# A nanobody against UPF0225 protein CWE24_11280

The target, UPF0225 protein CWE24_11280: MNKPVSKKCPCGGGKYAKCCEPFHTGTKLPRTPEELMRSRYSAYARGLTEYVRSSWHPSTLPEGLTLEDNPEWLQLQIIATGSHGNRGYVHFKAYFQVDDDIGVMEEQSHFVREQGRWYYLEGEVVDA

The starting nanobody, numbered sequentially along its chain: EVQLVESGGGLVQAGGSLRLSCVASGIIRLGDRLAWYRQPPGNERDWVATIHAFEKSYADSVKGRFTVSRDNAKNTLYLQMNSLEPEDTATYYCWDDRNKIWGQGTLVTVSS

Co-folded model of the target and the binder:
């Protein structure tokens, strides 16, 4: 049986039903790199692997992608965003549970828009 | 400079299992993209699996049978190989994409 799902959106944008759920159900499409990145973070946090795959640009989607070691994601912190035409970026920190400690993943993600839809292209994870 | 050393190869019968290790002399970080490749006798080096952050990817030929993992505290990358088949026979190499370095390889021979 699946665990009850929290009403809060993992990305910190309020209630899930009014934040990332419309993106995950396909009712809406992300309009900016930040919206896409938040929806992808929420998808990771909720184990929505197909959303992670479908929102990934085909040219860079890893073959046979799995999230079998996906951690418990705790908090998302947006540091900076930007876009120019059909390209954009989001710089963020994502906090996750590691045993009794909290880990952090810092990434600058790059995005492209094609045929009116934003896709995750690639990212550079910056460790501490 | 980071160096990579593979171990755990050997002779195993079809259907068997082996666990390969790749120990790095430097620090392996969550953001490092690390991979396993293999080179069958007389053939080119083929991609097997990649791990980056919490994302894993596998070649179709090994998906479901092989598992890539790492232990950052030990600076070690692993490849658990189950249900081995003769076509898995190859020298297995680990690859560090950031530093562009290969290990020396470890031979796996799967007999029928």
């Amino acid at each position: 049986m699946n665990k009850p799902v929290s009403k809060k959106c993992p990305c910190g944008g309020g209630k899930y039903a009014k934040c990332c759920e419309p993106f995950h159900t396909g009712t809406k499409l992300p309009r900016t790199p930040e919206e896409l990145m938040r929806s992808r973070y929420s998808a990771y946090a909720r184990g929505l692997t197909e959303y992670v795959r479908s929102s990934w640009h085909p040219s860079t989607l890893p073959e046979g992608l799995t999230l079998e070691d996906n951690p418990e994601w705790l908090q998302l912190q947006i540091i900076a965003t930007g876009s120019h035409g059909n390209r954009g970026y989001v710089h963020f920190k994502a906090y996750f549970q590691v045993d009794d400690d909290i880990g952090v993943m810092e990434e600058q993600s790059h995005f492209v828009r094609e045929q009116g839809r934003w896709y995750y292209l690639e990212g550079e994870v910056v460790d501490a | 400079e980071v160096q990579l050393v593979e171990s755990g190869g050997g002779l195993v019968q079809a259907g068997g299992s082996l666990r390969l290790s790749c120990v790095a002399s430097g620090i392996i970080r969550l953001g490092d993209r690390l991979a396993w490749y293999r080179q069958p006798p007389g053939n080119e080096r083929d991609w097997v699996a990649t791990i980056h952050a919490f994302e894993k990817s596998y070649a179709d030929s090994v998906k479901g049978r092989f598992t890539v993992s790492r232990d950052n505290a030990k600076n070690t990358l692993y490849l658990q190989m189950n249900s081995l088949e003769p076509e898995d026979t190859a020298t297995y190499y680990c690859w560090d994409d950031r530093n562009k370095i290969w290990g020396q390889g470890t031979l796996v021979t799967v007999s029928s």

All structures and changes in binding described here come from computation, not from measurement.

## 1. Glycine 31 to phenylalanine

Mutating glycine 31 to phenylalanine, in the nanobody's CDR1, is expected to hurt binding. The glycine only grazes the target's Val125, and the variant cannot be placed on the target with confidence. There may be no room for a ring, or the loop may need glycine's flexibility. The starting design remains the running best.

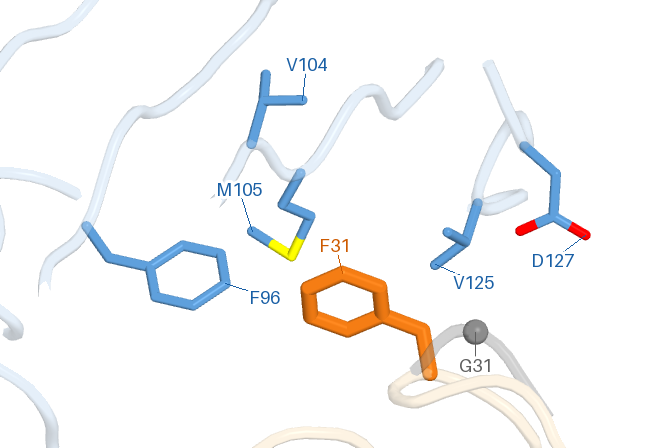
Glycine 31 to phenylalanine, with the old residue in gray, the new in orange and the target's residues, including Phe96, Met105 and Val125, in blue. Here and below, any dashes link polar atoms that lie close in one sampled model; only those that persist from model to model count as bonds in the text.

## 2. Serine 57 to threonine

With serine 57 changed to threonine in CDR2, predicted binding is weaker. The serine lies lightly against the target loop from Pro62 to Leu65, while the variant has no reliable docking. Threonine keeps the hydroxyl, so its added methyl is the likely problem. Serine stays.

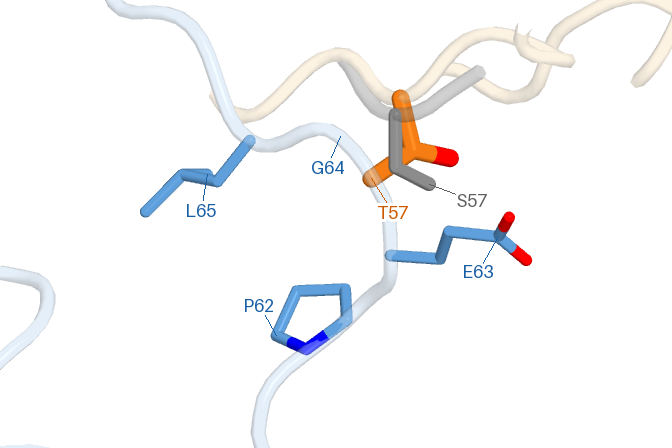
Serine 57 to threonine, beside target residues Pro62 to Leu65.

## 3. Serine 57 to glycine

Changing serine 57 to glycine leaves predicted affinity about the same. Glycine still brushes the target's Glu63, Gly64 and Leu65, though no longer Pro62. The serine side chain seems to add little in this design, but removing it gains nothing, so the running best is unchanged.

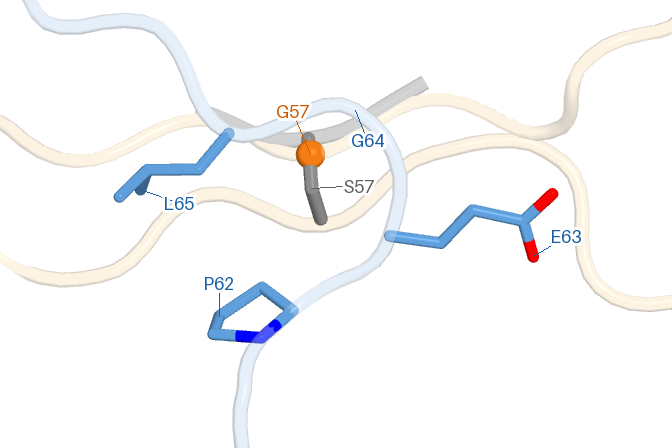
Serine 57 to glycine, with the target's Pro62, Glu63, Gly64 and Leu65.

## 4. Phenylalanine 54 to methionine

The mutation of phenylalanine 54 to methionine, in CDR2, is predicted to impair binding. The ring rests against the target's Asp69, Pro71, Trp73 and Phe96; with methionine, the binding mode becomes uncertain. A flexible hydrophobic chain is probably a poor substitute for a flat ring among these aromatic neighbors, and it is not kept.

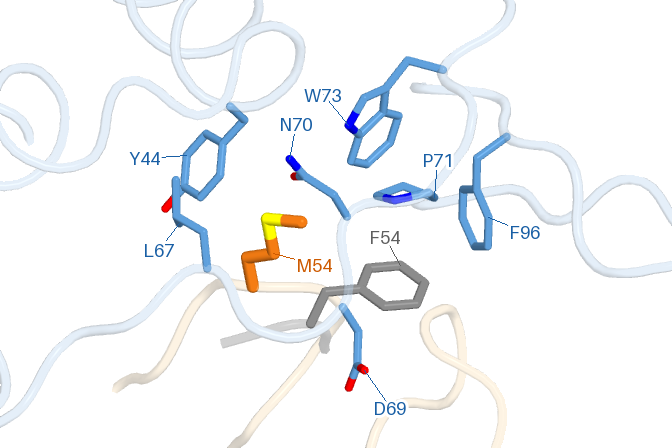
Phenylalanine 54 to methionine, near the target's Asp69, Pro71, Trp73 and Phe96.

## 5. Phenylalanine 54 to serine

For phenylalanine 54 to serine, predicted affinity is much lower. No dependable model of the complex emerges. Serine gives up both the ring's bulk and its hydrophobic surface, plausibly leaving the patch around the target's Pro71 and Trp73 uncovered. The variant is dropped.

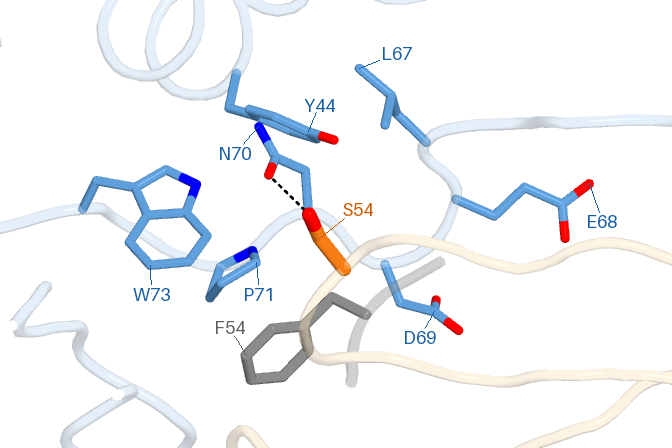
Phenylalanine 54 to serine, with target residues including Tyr44, Pro71 and Trp73.

## 6. Phenylalanine 54 to leucine

Phenylalanine 54 to leucine is expected to hurt, and the variant's position on the target is unresolved. Like methionine, leucine costs less than serine but falls short of phenylalanine. The series suggests that hydrophobicity does part of the job and the ring's size and shape do the rest. Phenylalanine stays.

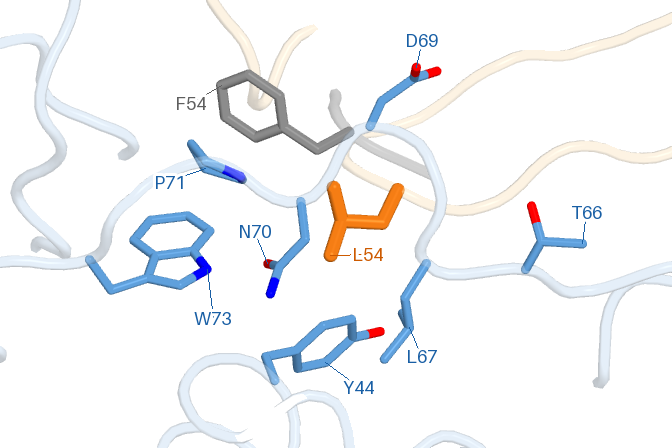
Leucine in place of phenylalanine 54, among target residues including Leu67, Pro71 and Trp73.

## 7. Leucine 30 to methionine

Predicted binding is weaker when leucine 30, in CDR1, becomes methionine. The leucine sits against Phe96 and Met105 on the target's strands, whereas the variant yields no trustworthy arrangement. Both residues are hydrophobic, so methionine's greater length may be what fits poorly. The mutation is set aside.

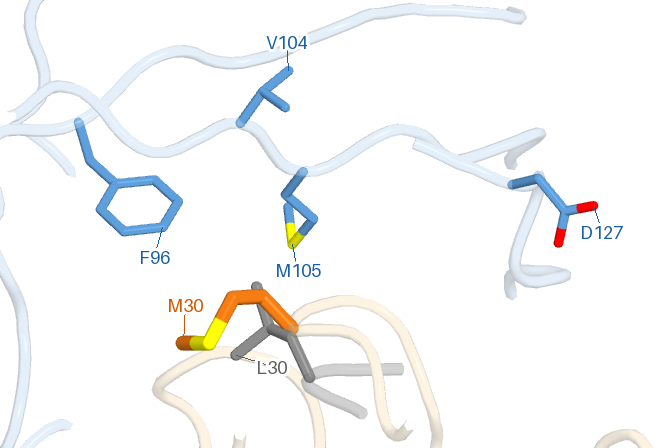
Leucine 30 to methionine, facing the target's Phe96, Val104 and Met105.

## 8. Serine 57 to alanine

Serine 57 to alanine is predicted to impair binding. The serine's light contact with the target's Pro62 to Leu65 gives way to an uncertain docking. Size alone cannot be the cause, since alanine falls between glycine and serine, and the contacts offer no explanation. The running best stands.

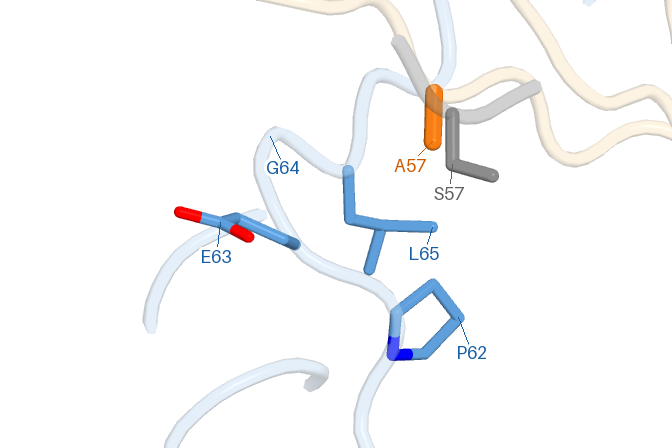
Serine 57 to alanine, alongside the target's Pro62 to Leu65.

## 9. Glutamate 55 to threonine

With glutamate 55 mutated to threonine in CDR2, predicted affinity is lower. The glutamate hydrogen-bonds to the target's Tyr44 and lies against that residue, Trp56 and Leu65. The variant has no convincing bound position, perhaps because threonine is too short to fill this largely hydrophobic site. It is not carried forward.

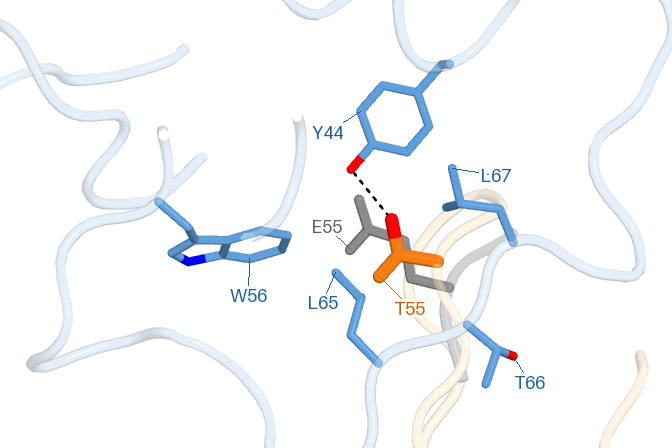
Glutamate 55 to threonine, near the target's Tyr44, Trp56 and Leu65.

## 10. Arginine 29 to serine

Arginine 29 to serine, in CDR1, makes little difference to predicted binding. The arginine only just reaches the target's Asp127, and serine makes no consistent contact. Although the original charges are complementary, such a loose pairing seems to be worth little. Arginine is retained.

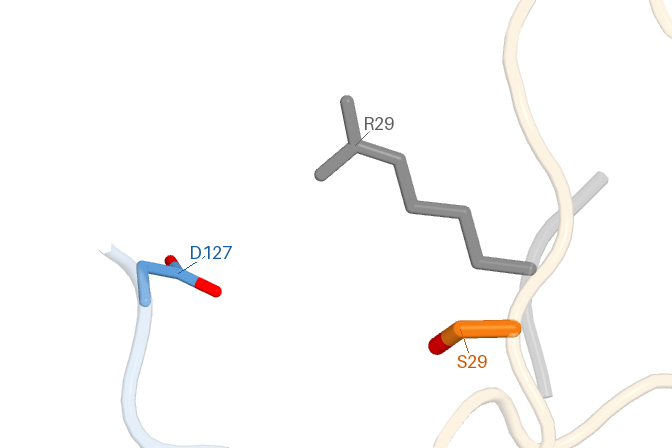
Arginine 29 to serine, with the target's Asp127.

## 11. Alanine 59 to lysine

Alanine 59 to lysine, at the end of CDR2, is predicted to improve binding. Either residue merely skims the target's Glu63. Elsewhere, like charges draw closer: the nanobody's Asp32 to the target's Asp127, and the nanobody's Lys63 to the target's Arg53. These contacts do not explain the gain, though a positive charge may be favorable near the acidic target loop. This variant becomes the running best.

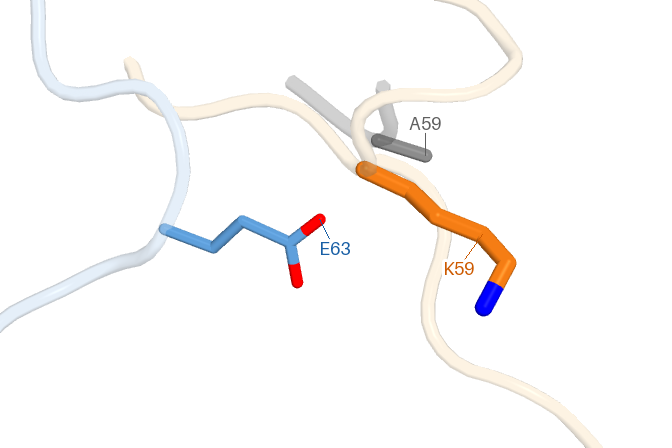
Alanine 59 to lysine, next to the target's Glu63.

## 12. Lysine 56 to arginine

Changing lysine 56 to arginine in CDR2 is expected to hurt. The lysine forms salt bridges with the target's Glu68 and Asp69, and its backbone hydrogen-bonds to that of the target's Thr66. Arginine preserves the charge, yet the complex can no longer be modelled confidently. Its longer, broader side chain may not suit the same geometry, and lysine stays.

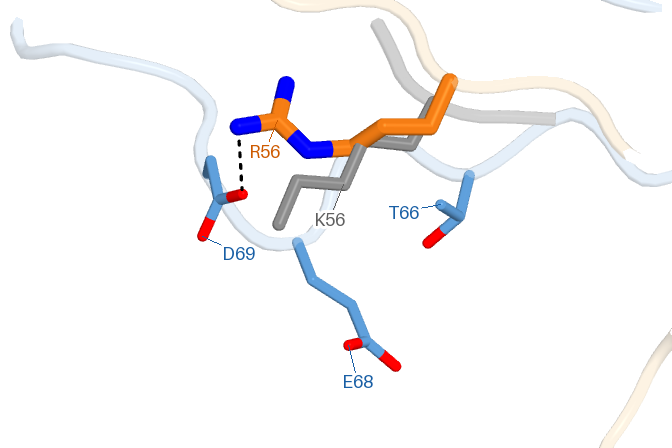
Lysine 56 to arginine, with the target's Thr66, Glu68 and Asp69.

## 13. Glutamate 55 to tyrosine

When glutamate 55 becomes tyrosine, predicted binding is much stronger. The hydrogen bond to the target's Tyr44 goes, and the new ring nestles against the target's Trp56, Pro62 and Leu65. Next door, the nanobody's Phe54 leaves the target's Pro71 and Phe96 and meets Tyr41, Tyr44 and Phe92. The nanobody's Asp32 also loses its unfavorable proximity to the target's Asp127.

Set beside the threonine result, this suggests that the site needs to be filled, and that an aromatic ring does so better than a charged group. The repacking of Phe54 may share the credit. The variant, which keeps Lys59, is the new running best.

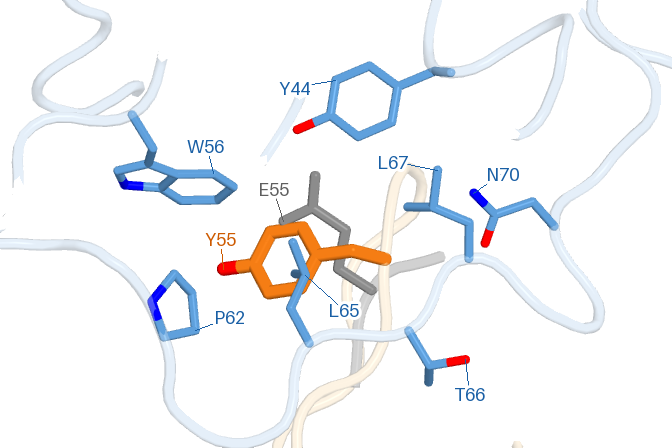
Glutamate 55 to tyrosine, among the target's Tyr44, Trp56, Pro62 and Leu65.

## 14. Serine 57 to asparagine

Predicted affinity is far lower with serine 57 mutated to asparagine. The serine sits at the edge of the target's Pro62 to Leu65 loop, and the variant finds no well-defined position. The larger amide may crowd that loop, so being polar is apparently not enough. The mutation is discarded.

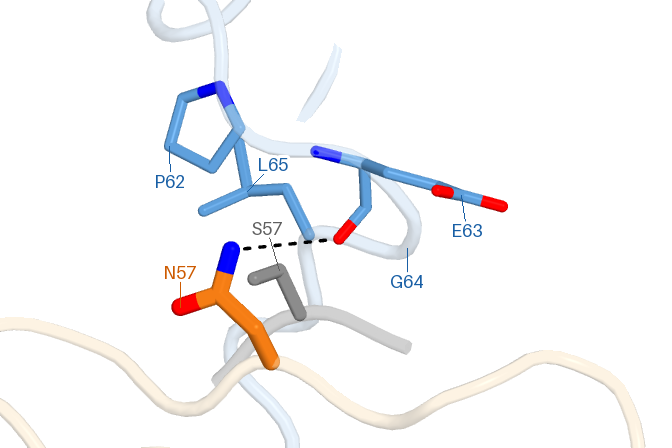
Serine 57 to asparagine, beside the target's Pro62 to Leu65.

## 15. Aspartate 32 to serine

Aspartate 32 to serine, in CDR1, is expected neither to help nor to hurt appreciably. The aspartate has only glancing contact with the target's Val125, and serine has no lasting contact at all. The position looks peripheral, and the running best keeps its aspartate.

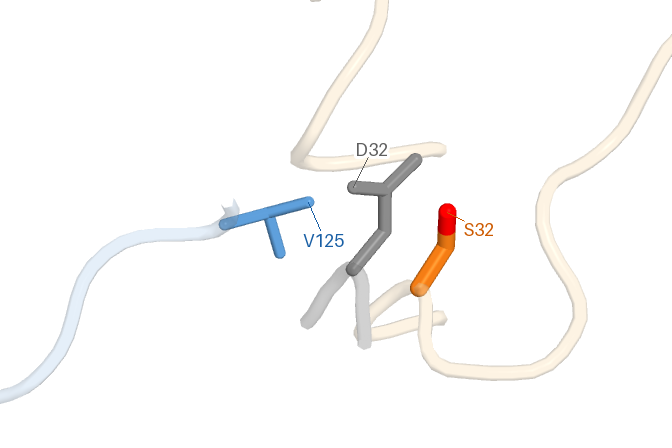
Aspartate 32 to serine, near the target's Val125.

## 16. Leucine 30 to alanine

Mutating leucine 30 to alanine is expected to help. In the running best, the leucine now packs only against the target's Phe96, whereas alanine meets both Phe96 and Met105. A smaller side chain probably lets CDR1 settle closer to the target's strands, which also fits the earlier result with the longer methionine. Ala30 joins Tyr55 and Lys59 in the new running best.

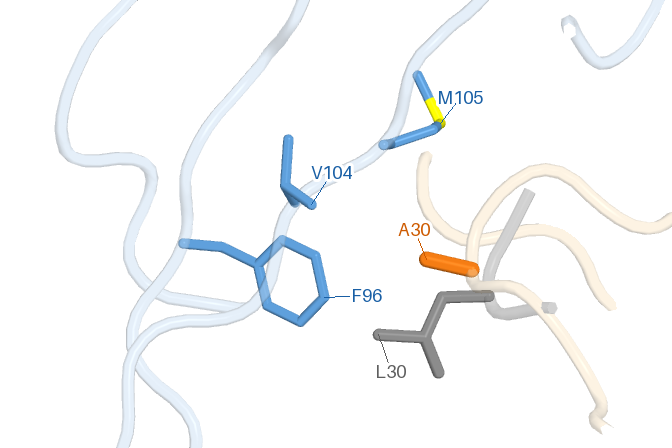
Leucine 30 to alanine, facing the target's Phe96, Val104 and Met105.

## 17. Histidine 52 to arginine

For histidine 52 to arginine, in CDR2, predicted binding is weaker. The histidine lies against the target's Met105 and hydrogen-bonds to its Glu107. Arginine makes a salt bridge with that glutamate but loses the methionine contact. The charge pair apparently does not make up for the compact ring's fit, so histidine stays.

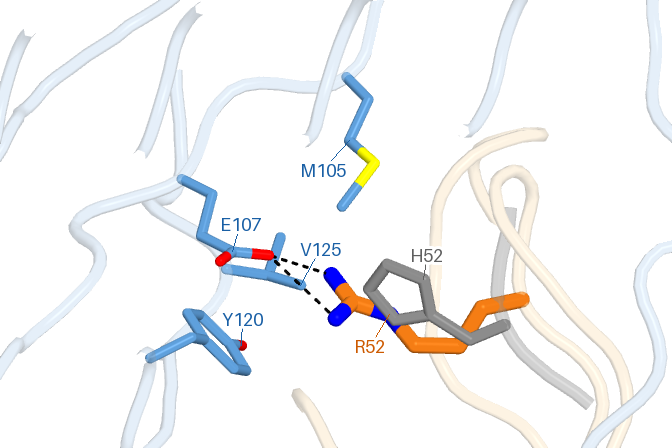
Histidine 52 to arginine, with target residues including Met105 and Glu107.

## 18. Serine 57 to proline

Serine 57 to proline is predicted to impair binding severely. In the running best, the serine now hydrogen-bonds to the backbone of the target's Glu63. Proline trades this for packing against the target's Pro62, while the nanobody's Tyr55 loses contact with that residue and its Tyr58 with the target's Thr66. Proline cannot donate a hydrogen bond and restricts the backbone, so it probably disturbs this whole stretch of CDR2. It is not kept.

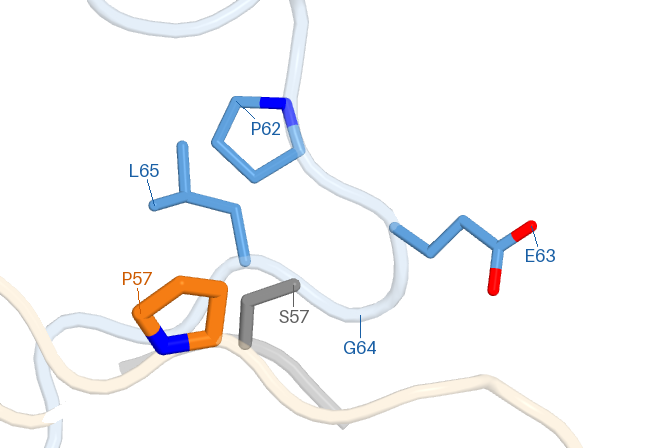
Serine 57 to proline, against the target's Pro62 to Leu65.

## The best design

The best design overall carries leucine 30 to alanine, glutamate 55 to tyrosine and alanine 59 to lysine. Its predicted binding is much stronger than at the start, and its interface is modelled with confidence.

Its sequence: EVQLVESGGGLVQAGGSLRLSCVASGIIRAGDRLAWYRQPPGNERDWVATIHAFYKSYKDSVKGRFTVSRDNAKNTLYLQMNSLEPEDTATYYCWDDRNKIWGQGTLVTVSS

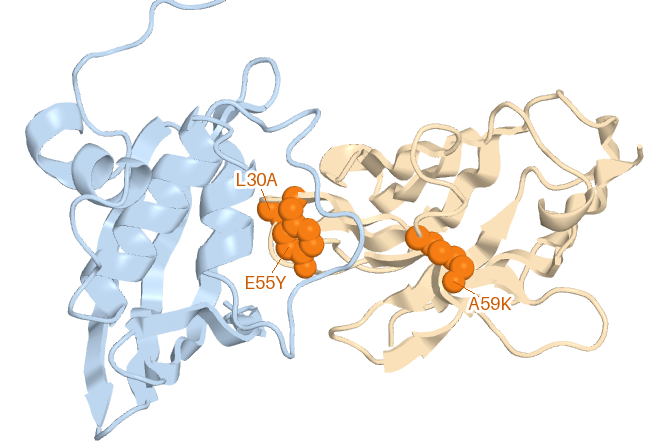
The whole final complex, with the target in pale blue, the nanobody in pale orange and the side chains that differ from the start as orange spheres.

## What this target wants from a binder

The predictions favor an interface centered on CDR2, with aromatic rings at nanobody positions 54 and 55. Phe54 sits among the target's Tyr41, Tyr44, Trp73, Phe92 and Met105, and Tyr55 covers the target's Trp56, Pro62 and Leu65. Non-aromatic replacements at 54 and a short side chain at 55 are disfavored.

The nanobody's next residues follow the target's loop. Lys56 and Tyr58 make backbone hydrogen bonds to it, and Lys56 also pairs with the target's Asp69. Serine is favored at 57, where glycine was tolerated in the starting design; alanine, threonine and especially asparagine and proline are best avoided. Lysine is favored over alanine at 59, for reasons the contacts leave unclear.

Against the target's strands, the predictions favor compact residues: alanine at nanobody position 30, glycine rather than phenylalanine at 31, and histidine at 52. Arginine is disfavored at both 52 and 56, despite the acidic partners nearby. The nanobody's Arg29 and Arg98 form salt bridges with the target's Asp127 in the final model, but their value is uncertain: replacing Arg29 earlier changed little, and Arg98 was never varied.